Antibody Fv substitutions against SoxS

Target, the DNA-binding transcriptional regulator SoxS from Pseudomonadota: MHDEIIHALTDWIDSNLDKTLSIDDVAARSGYSKWHLQRMFRAVTKQTLGNYIRERRLTLAAKELRQTQRPVFDIAMQYGYDSQQTFSRVFRRQFSQTPTAWRNTMRRQQKRPLYFDCSEFPSAVSTNG

Starting Fv, numbered sequentially along each chain: VH: QVQLQESGPGLVKPSETLSLTCTVSGFTSELDSWHWVRQAPGKGLEWLGVIYTGGQTVYNTPFTSRLTISVDTSKNQFSLKLSSVTAADTAVYYCARGYDGPLDHWGQGTLVTVSS VL: EIVLTQSPDFQSVTPKEKVTITCRASQSVDDDLHWYQQKPDQSPKLLIKHASTLESGIPSRFSGSGSGTDFTLTINSLEAEDAATYYCQQTFNGIKTFGQGTKLEIK

Co-folded model of the target and the binder:
């Protein structure tokens, strides 16, 4: 019920990360007030909408750096960053490496994903029930 | 919130390998990084290394020849192995989560003593 | 390698006083400098992230400032529970480093 609505919303968010995604924009898509949306979203995902968007942008960009040879500029624009410089600064803060360095290191080391699969929503949902 | 718990032997003989495991539970992200930090009795914090999602590791310079950090995703665990230990490796060992830079969640720590 | 030098190493302070602890980096770390509190027999706790952002749940008497190489942790109106060792940490490059620590005791 609420889970299905939030899952559909997260699918839509993931397909629109290249756009400005204000809380107003997402609320208009959902048909709920901003306040009600944030409460529903937090109840299901255990995080704020803003934090979810930030996490998805970085997560998908990091995966794409690993999986493709697309120019870093194109990846930055695809995931809603204003510039490659901004993307690189945000990325380095998270991974302590530039996107290019990250890509090159991951290519040499990556045979299979090495992450904890604790939820359907990365970072937001506990598997401890 | 993410929870971290160190486990492993509290006593290790000189020249052997120190082996610790950190069990991860609660909310996690593919952006999380997984760190080991130690603290010798009465001393400061010493960062040992990190493993990132996707398997990249970075080790502090003094440990590059002796330290291995690895992940077992089937058990939601990451591990430390430190070979050829001496009394200087006696410390409390912490596992920690890194997110957006800082280490914002820490395990409770486990004392490892290197002694005959 | 980026070396972080804290000052002072030790300070004995009176409750309700203002306390300042400094951290100097051997090269610029932008704002990727964080502060931790460690009480006896406890794990470190994050206080300040990215030089000046207060971590959720941390009392407002704690604040941080600085960028580049010179950073300051300030405790306005010290409380008895603030007796602890404080560490700065940089995460600017791949190898993370901590300062040597600053121990605060209450008179």
């Amino acid at each position: 019920m609420h889970d299905e609505i939030i899952h559909a919303l997260t699918d839509w968010i993931d397909s629109n990360l290249d756009k400005t995604l204000s809380i107003d924009d997402v609320a208009a898509r959902s048909g709920y007030s901003k306040w009600h949306l944030q409460r529903m979203f937090r109840a299901v995902t255990k995080q704020t909408l803003g934090n979810y968007i930030r996490e998805r942008r970085l997560t998908l960009a990091a995966k794409e750096l690993r999986q493709t040879q697309r120019p870093v500029f194109d990846i930055a624009m695809q995931y809603g960053y204003d510039s490659q410089q901004t993307f690189s600064r945000v990325f380095r803060r998270q991974f302590s490496q530039t996107p290019t360095a990250w890509r090159n290191t991951m290519r040499r080391q990556q045979k299979r994903p090495l992450y904890f699969d604790c939820s359907e929503f990365p970072s937001a949902v506990s598997t401890n029930g | 919130q993410v929870q971290l718990q160190e486990s492993g032997p509290g006593l290790v003989k000189p020249s052997e390998t120190l082996s610790l495991t950190c069990t991860v539970s609660g909310f996690t992200s593919e952006l999380d990084s997984w760190h080991w930090v130690r603290q010798a009795p009465g001393k400061g914090l010493e960062w040992l290394g990190v493993i990132y999602t996707g398997g990249q590791t970075v080790y502090n310079t003094p440990f590059t020849s002796r330290l291995t950090i690895s992940v077992d995703t089937s058990k939601n665990q990451f591990s430390l192995k430190l070979s050829s230990v001496t009394a200087a490796d006696t410390a409390v060992y912490y596992c920690a989560r890194g997110y957006d830079g800082p280490l914002d969640h820490w395990g409770q720590g486990t004392l490892v003593t290197v002694s005959s | 390698e980026i070396v972080l030098t804290q000052s002072p190493d030790f300070q004995s302070v009176t409750p309700k006083e203002k306390v300042t602890i400094t951290c100097r980096a051997s090269q610029s770390v932008d704002d990727d400098l964080h502060w931790y509190q460690q009480k006896p027999d406890q794990s470190p706790k994050l206080l300040i992230k990215h030089a000046s952002t207060l971590e959720s749940g941390i009392p407002s008497r704690f604040s941080g400032s600085g960028s580049g190489t010179d950073f300051t942790l300030t405790i306005n109106s010290l409380e008895a529970e603030d007796a602890a060792t404080y560490y700065c940490q940089q995460t600017f490059n791949g190898i993370k480093t901590f300062g040597q620590g600053t121990k605060l005791e209450i008179k």

All structures and changes in binding described here came from computation, not experiment.

The first design carried heavy p.Phe27Glu in CDR-H1, where the phenylalanine had rested against target Ala124 and Ser126. Predicted affinity fell sharply, and no reliable pose emerged. A carboxylate was probably a poor replacement for the ring's broad nonpolar surface.

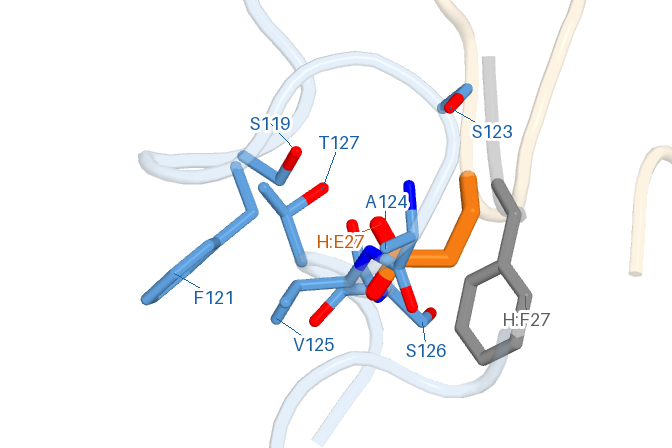
Heavy p.Phe27Glu overlaid on the earlier pose, with the old side chain gray, the new one orange and target residues, including Ala124 and Ser126, blue. Throughout, dashed lines are the polar contacts of just the one model drawn; the text follows the consensus of the predictions, so the two can differ.

Heavy p.Glu30Leu in CDR-H1 was paired with heavy p.Gly55Tyr in CDR-H2. Glu30 had formed a salt bridge with target Lys63 and touched Thr59 and Tyr115, while Gly55 had grazed target Met106, Gln109, Gln110 and Leu114. The pair was expected to make a weaker binder, and its placement was uncertain. Losing the salt bridge or crowding the glycine site could each have been responsible.

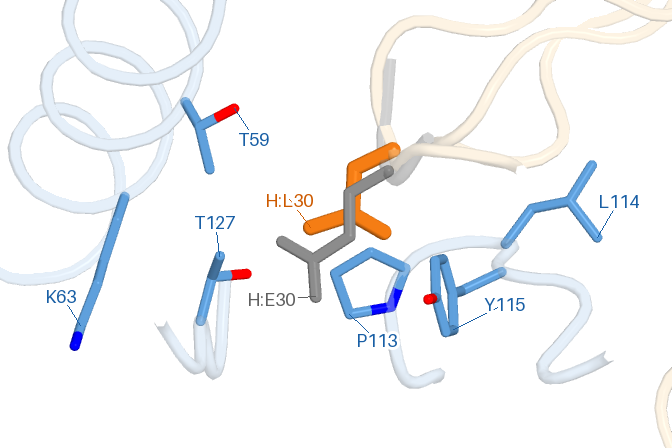
Heavy p.Glu30Leu with target Thr59, Lys63 and Tyr115.

Heavy p.Thr28Ala altered a CDR-H1 residue whose backbone hydrogen-bonded to that of target Ser123. By the model, this design was less likely to bind, and it lacked a dependable pose. Alanine can make the same backbone bond, so that contact did not explain the result.

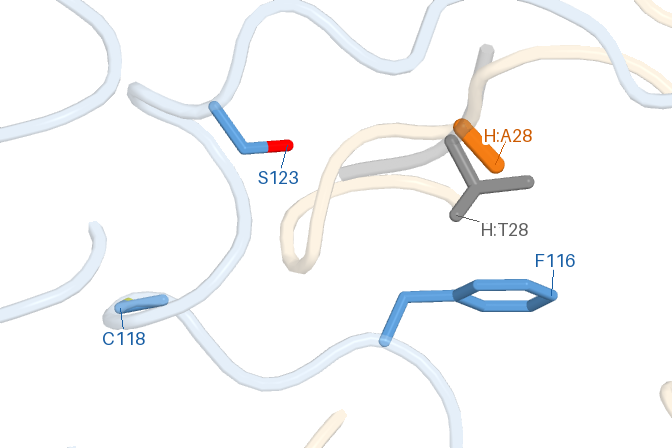
Heavy p.Thr28Ala with target Phe116, Cys118 and Ser123.

At the same site beside target Ser123, heavy p.Thr28Ser kept the hydroxyl and removed a methyl group. Predicted affinity fell, again without a trustworthy pose. Together, the two substitutions suggested that threonine's branched shape helped to organize the loop.

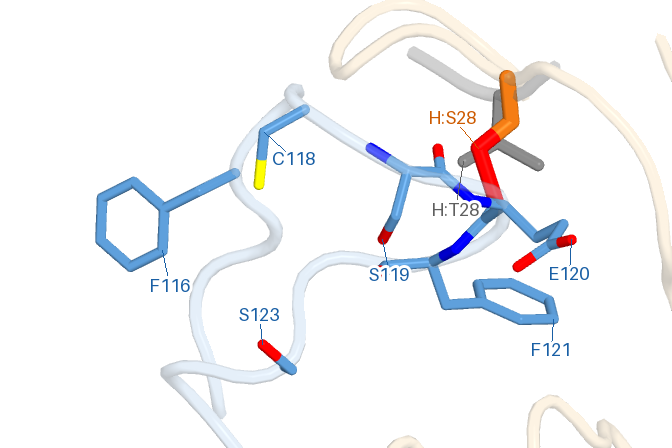
Heavy p.Thr28Ser with target Phe116, Phe121 and Ser123.

In CDR-H2, heavy p.Gln56Asp replaced a residue that hydrogen-bonded to target Gln97 and lay against Thr105 and Met106. It was predicted to destabilize the complex greatly. The new contacts could not be assigned, but a short, charged side chain plausibly suited this partly nonpolar patch poorly.

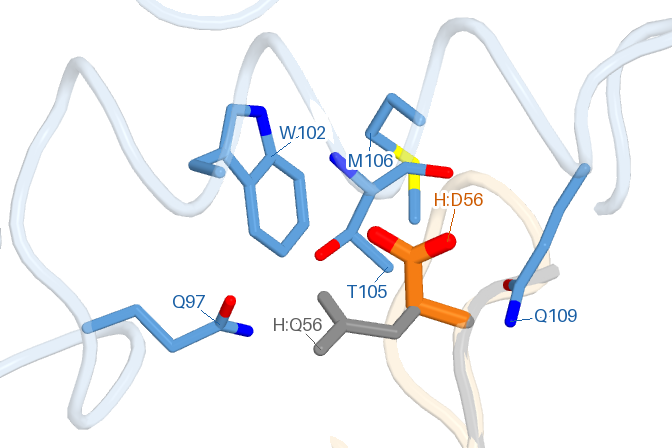
Heavy p.Gln56Asp overlaid on the earlier pose, with target Gln97, Thr105 and Met106.

Heavy p.Tyr99Ser changed a CDR-H3 tyrosine that hydrogen-bonded to target Arg54 and Glu55 and leaned on the latter. The design was expected to bind more weakly, and its pose was unresolved. Serine's hydroxyl presumably could not reach as far.

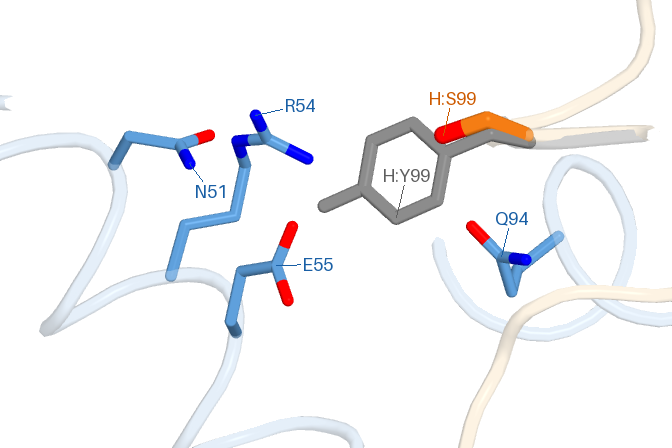
Heavy p.Tyr99Ser overlaid on the earlier pose, with target Arg54 and Glu55.

Heavy p.Gly26Trp put a large ring into CDR-H1, where glycine had brushed target Cys118, Ser126 and Asn128. Modelled affinity dropped, with no convincing pose, and the starting Fv remained the incumbent. The loop may have needed glycine's flexibility or small size.

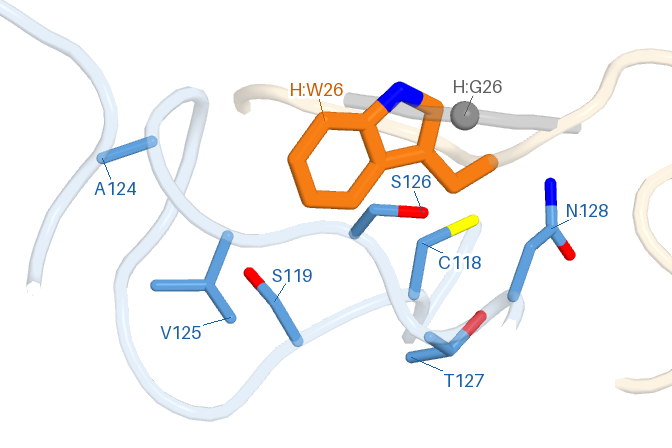
Heavy p.Gly26Trp overlaid on the earlier pose, with target Cys118, Ser126 and Asn128.

Heavy p.Asp100Gln neutralized a CDR-H3 residue that sat against target Arg93 and hydrogen-bonded through its backbone to Gln94. Predicted affinity rose greatly, and this design became the incumbent. Yet the glutamine only skimmed target Arg54, Arg93 and Gln94, and heavy Asn76 lost contact with target Phe116, so the contacts did not account for the gain. Possibly the aspartate had paid to shed water without a salt bridge in return.

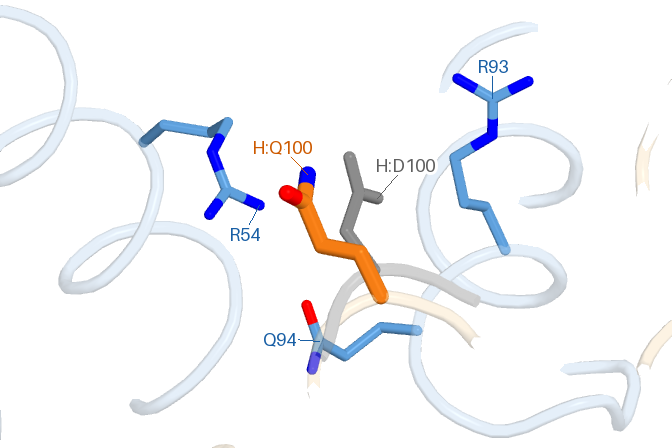
Heavy p.Asp100Gln with target Arg54, Arg93 and Gln94.

On that background, heavy p.Gly54Asn added a side chain where CDR-H2 shared a backbone hydrogen bond with target Leu114. The model rated binding less likely than for the incumbent. The asparagine met target Trp102, heavy Gln56 lost its contact with that ring, and the Leu114 bond passed to heavy Thr53. The added side chain seemed to displace useful packing.

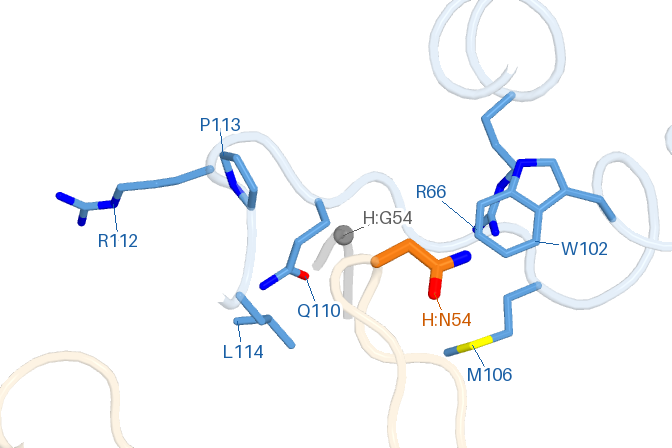
Heavy p.Gly54Asn with target Trp102, Met106 and Leu114.

Light p.Phe92Trp enlarged a CDR-L3 residue that lay along target Arg92 and bonded to it through the backbone. Predicted affinity was essentially unchanged, so the incumbent stayed. Tryptophan kept both interactions, suggesting that either ring sufficed. Some heavy-chain contacts with target Leu114 and Tyr115 disappeared at no evident net cost.

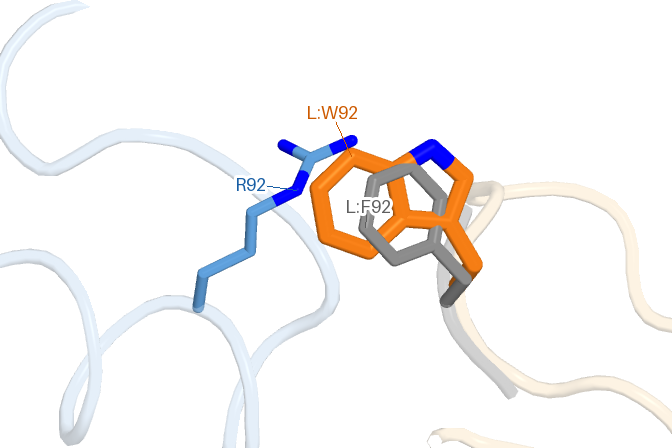
Light p.Phe92Trp with target Arg92.

Heavy p.Gln56Thr shortened the glutamine that, in the incumbent, bonded to target Gln97 and touched Trp102, Thr105 and Met106. A weaker binder was predicted. In a shifted pose, threonine retained only the Trp102 and Met106 contacts, while heavy Gly54 and Phe78 let go of target Leu114 and Phe116, respectively. As with aspartate, insufficient reach was a likely cause.

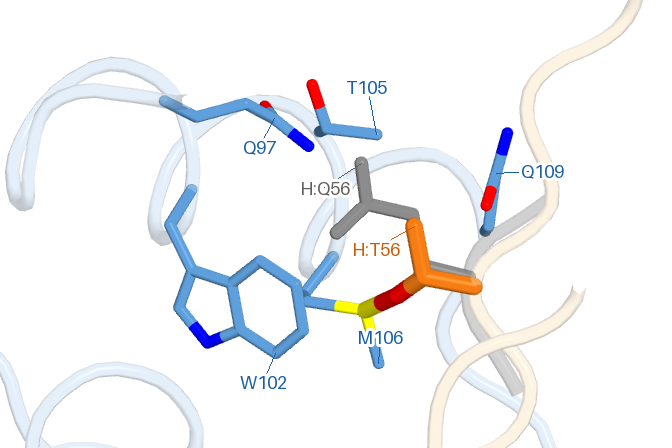
Heavy p.Gln56Thr with target Gln97, Trp102 and Met106.

Heavy p.Thr53Phe introduced an aromatic ring at a CDR-H2 position that had contacted target Tyr115. It was predicted to stabilize the complex and joined heavy Gln100 in the incumbent. The pose moved, and the ring settled among target Ala62, Lys63, Phe95 and Trp102. Heavy-chain contacts with target Leu114, Tyr115 and Phe116 were rearranged. Burying nonpolar surface between the target's helices probably supplied the gain.

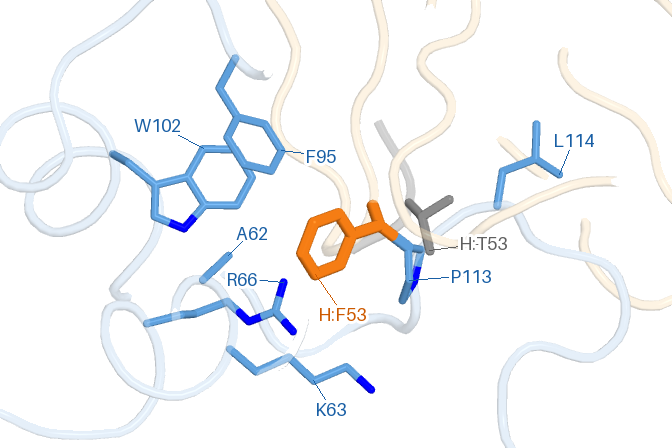
Heavy p.Thr53Phe with target Ala62, Lys63, Phe95 and Trp102.

Heavy p.Gln100Leu placed a hydrocarbon side chain where glutamine now rested on target Arg93. Predicted affinity fell steeply, and glutamine was retained. Leucine touched target Gln94 and made a backbone hydrogen bond to it. As the pose shifted, heavy Thr57 gained a bond to target Gln109, but heavy Val24 and Thr28 lost target Phe116. With both aspartate and leucine disfavored, the site appeared to prefer a polar, uncharged residue.

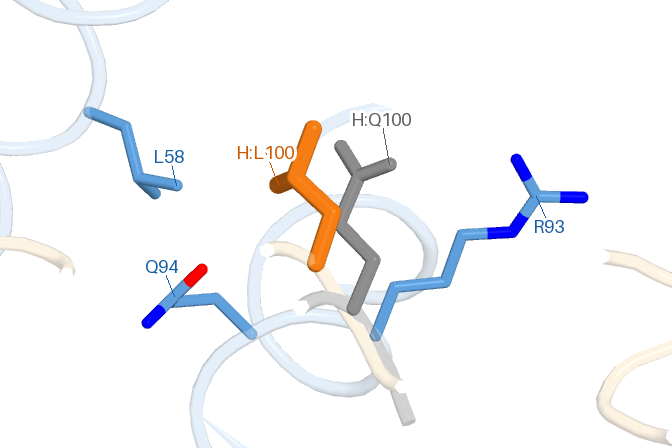
Heavy p.Gln100Leu with target Leu58, Arg93 and Gln94.

Another design combined heavy p.Ser29Arg in CDR-H1 with light p.Lys96Gln in CDR-L3. The serine had hydrogen-bonded to target Glu55, and the lysine to target Ser96. This design was expected to be a stronger binder and became the incumbent. In an adjusted pose, heavy Arg29 formed a salt bridge with target Glu55 and hydrogen bonds to Gln47 and the Lys46 backbone, while light Gln96 kept the bond to target Ser96. Heavy Gln56 gained a bond to the target's Trp102 backbone but left Met106, and heavy Trp34 left target Leu114. Arginine's reach and charge offered a plausible explanation, although neither substitution was tested alone.

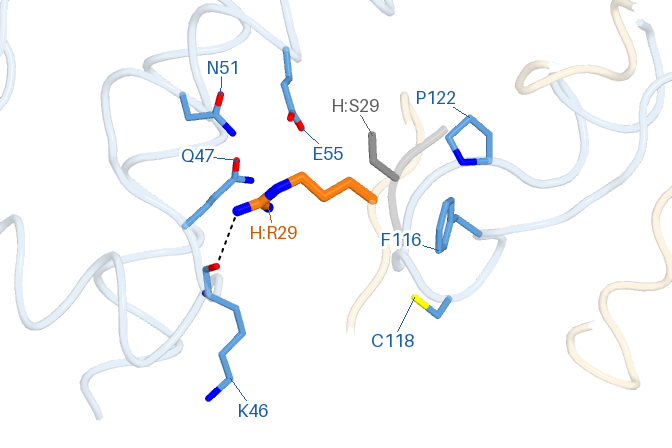
Heavy p.Ser29Arg with target Lys46, Gln47 and Glu55.

The best design overall carried heavy p.Ser29Arg, p.Thr53Phe and p.Asp100Gln with light p.Lys96Gln. Its interface was modelled confidently, and its predicted affinity was far above that of the starting Fv.

Its sequence was: VH: QVQLQESGPGLVKPSETLSLTCTVSGFTRELDSWHWVRQAPGKGLEWLGVIYFGGQTVYNTPFTSRLTISVDTSKNQFSLKLSSVTAADTAVYYCARGYQGPLDHWGQGTLVTVSS VL: EIVLTQSPDFQSVTPKEKVTITCRASQSVDDDLHWYQQKPDQSPKLLIKHASTLESGIPSRFSGSGSGTDFTLTINSLEAEDAATYYCQQTFNGIQTFGQGTKLEIK

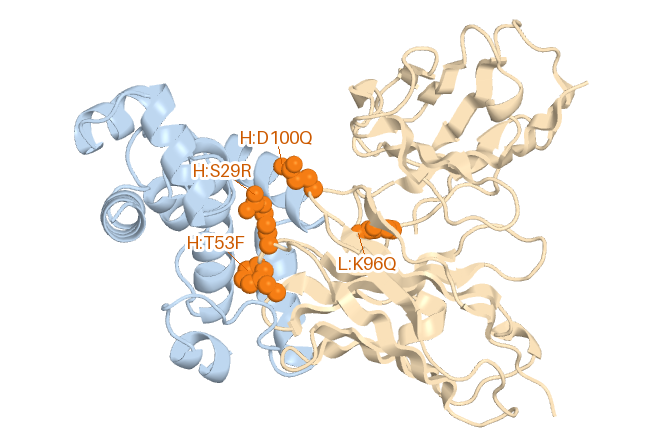
The whole final complex, with the target pale blue, the binder pale orange and side chains that differ from the start as orange spheres.

The predictions favored an aromatic residue at heavy 53, against target Ala62, Phe95 and Trp102, and a neutral polar one at heavy 100, beside target Arg93. They also favored glutamine's reach at heavy 56, tyrosine at heavy 99 for target Arg54 and Glu55, and heavy Arg29 together with light Gln96. Either phenylalanine or tryptophan served at light 92. In the modelled interface, heavy Leu31 and Tyr52 also covered target Phe95, heavy Glu30 paired with target Lys63, and light Asp31 and Asp32 paired with target Arg93, though none of these binder residues was varied alone. The predictions argued against acidic residues at heavy 27, 56 and 100, leucine at heavy 100, smaller side chains at heavy 28, 56 and 99, and added bulk at heavy Gly26 and Gly54.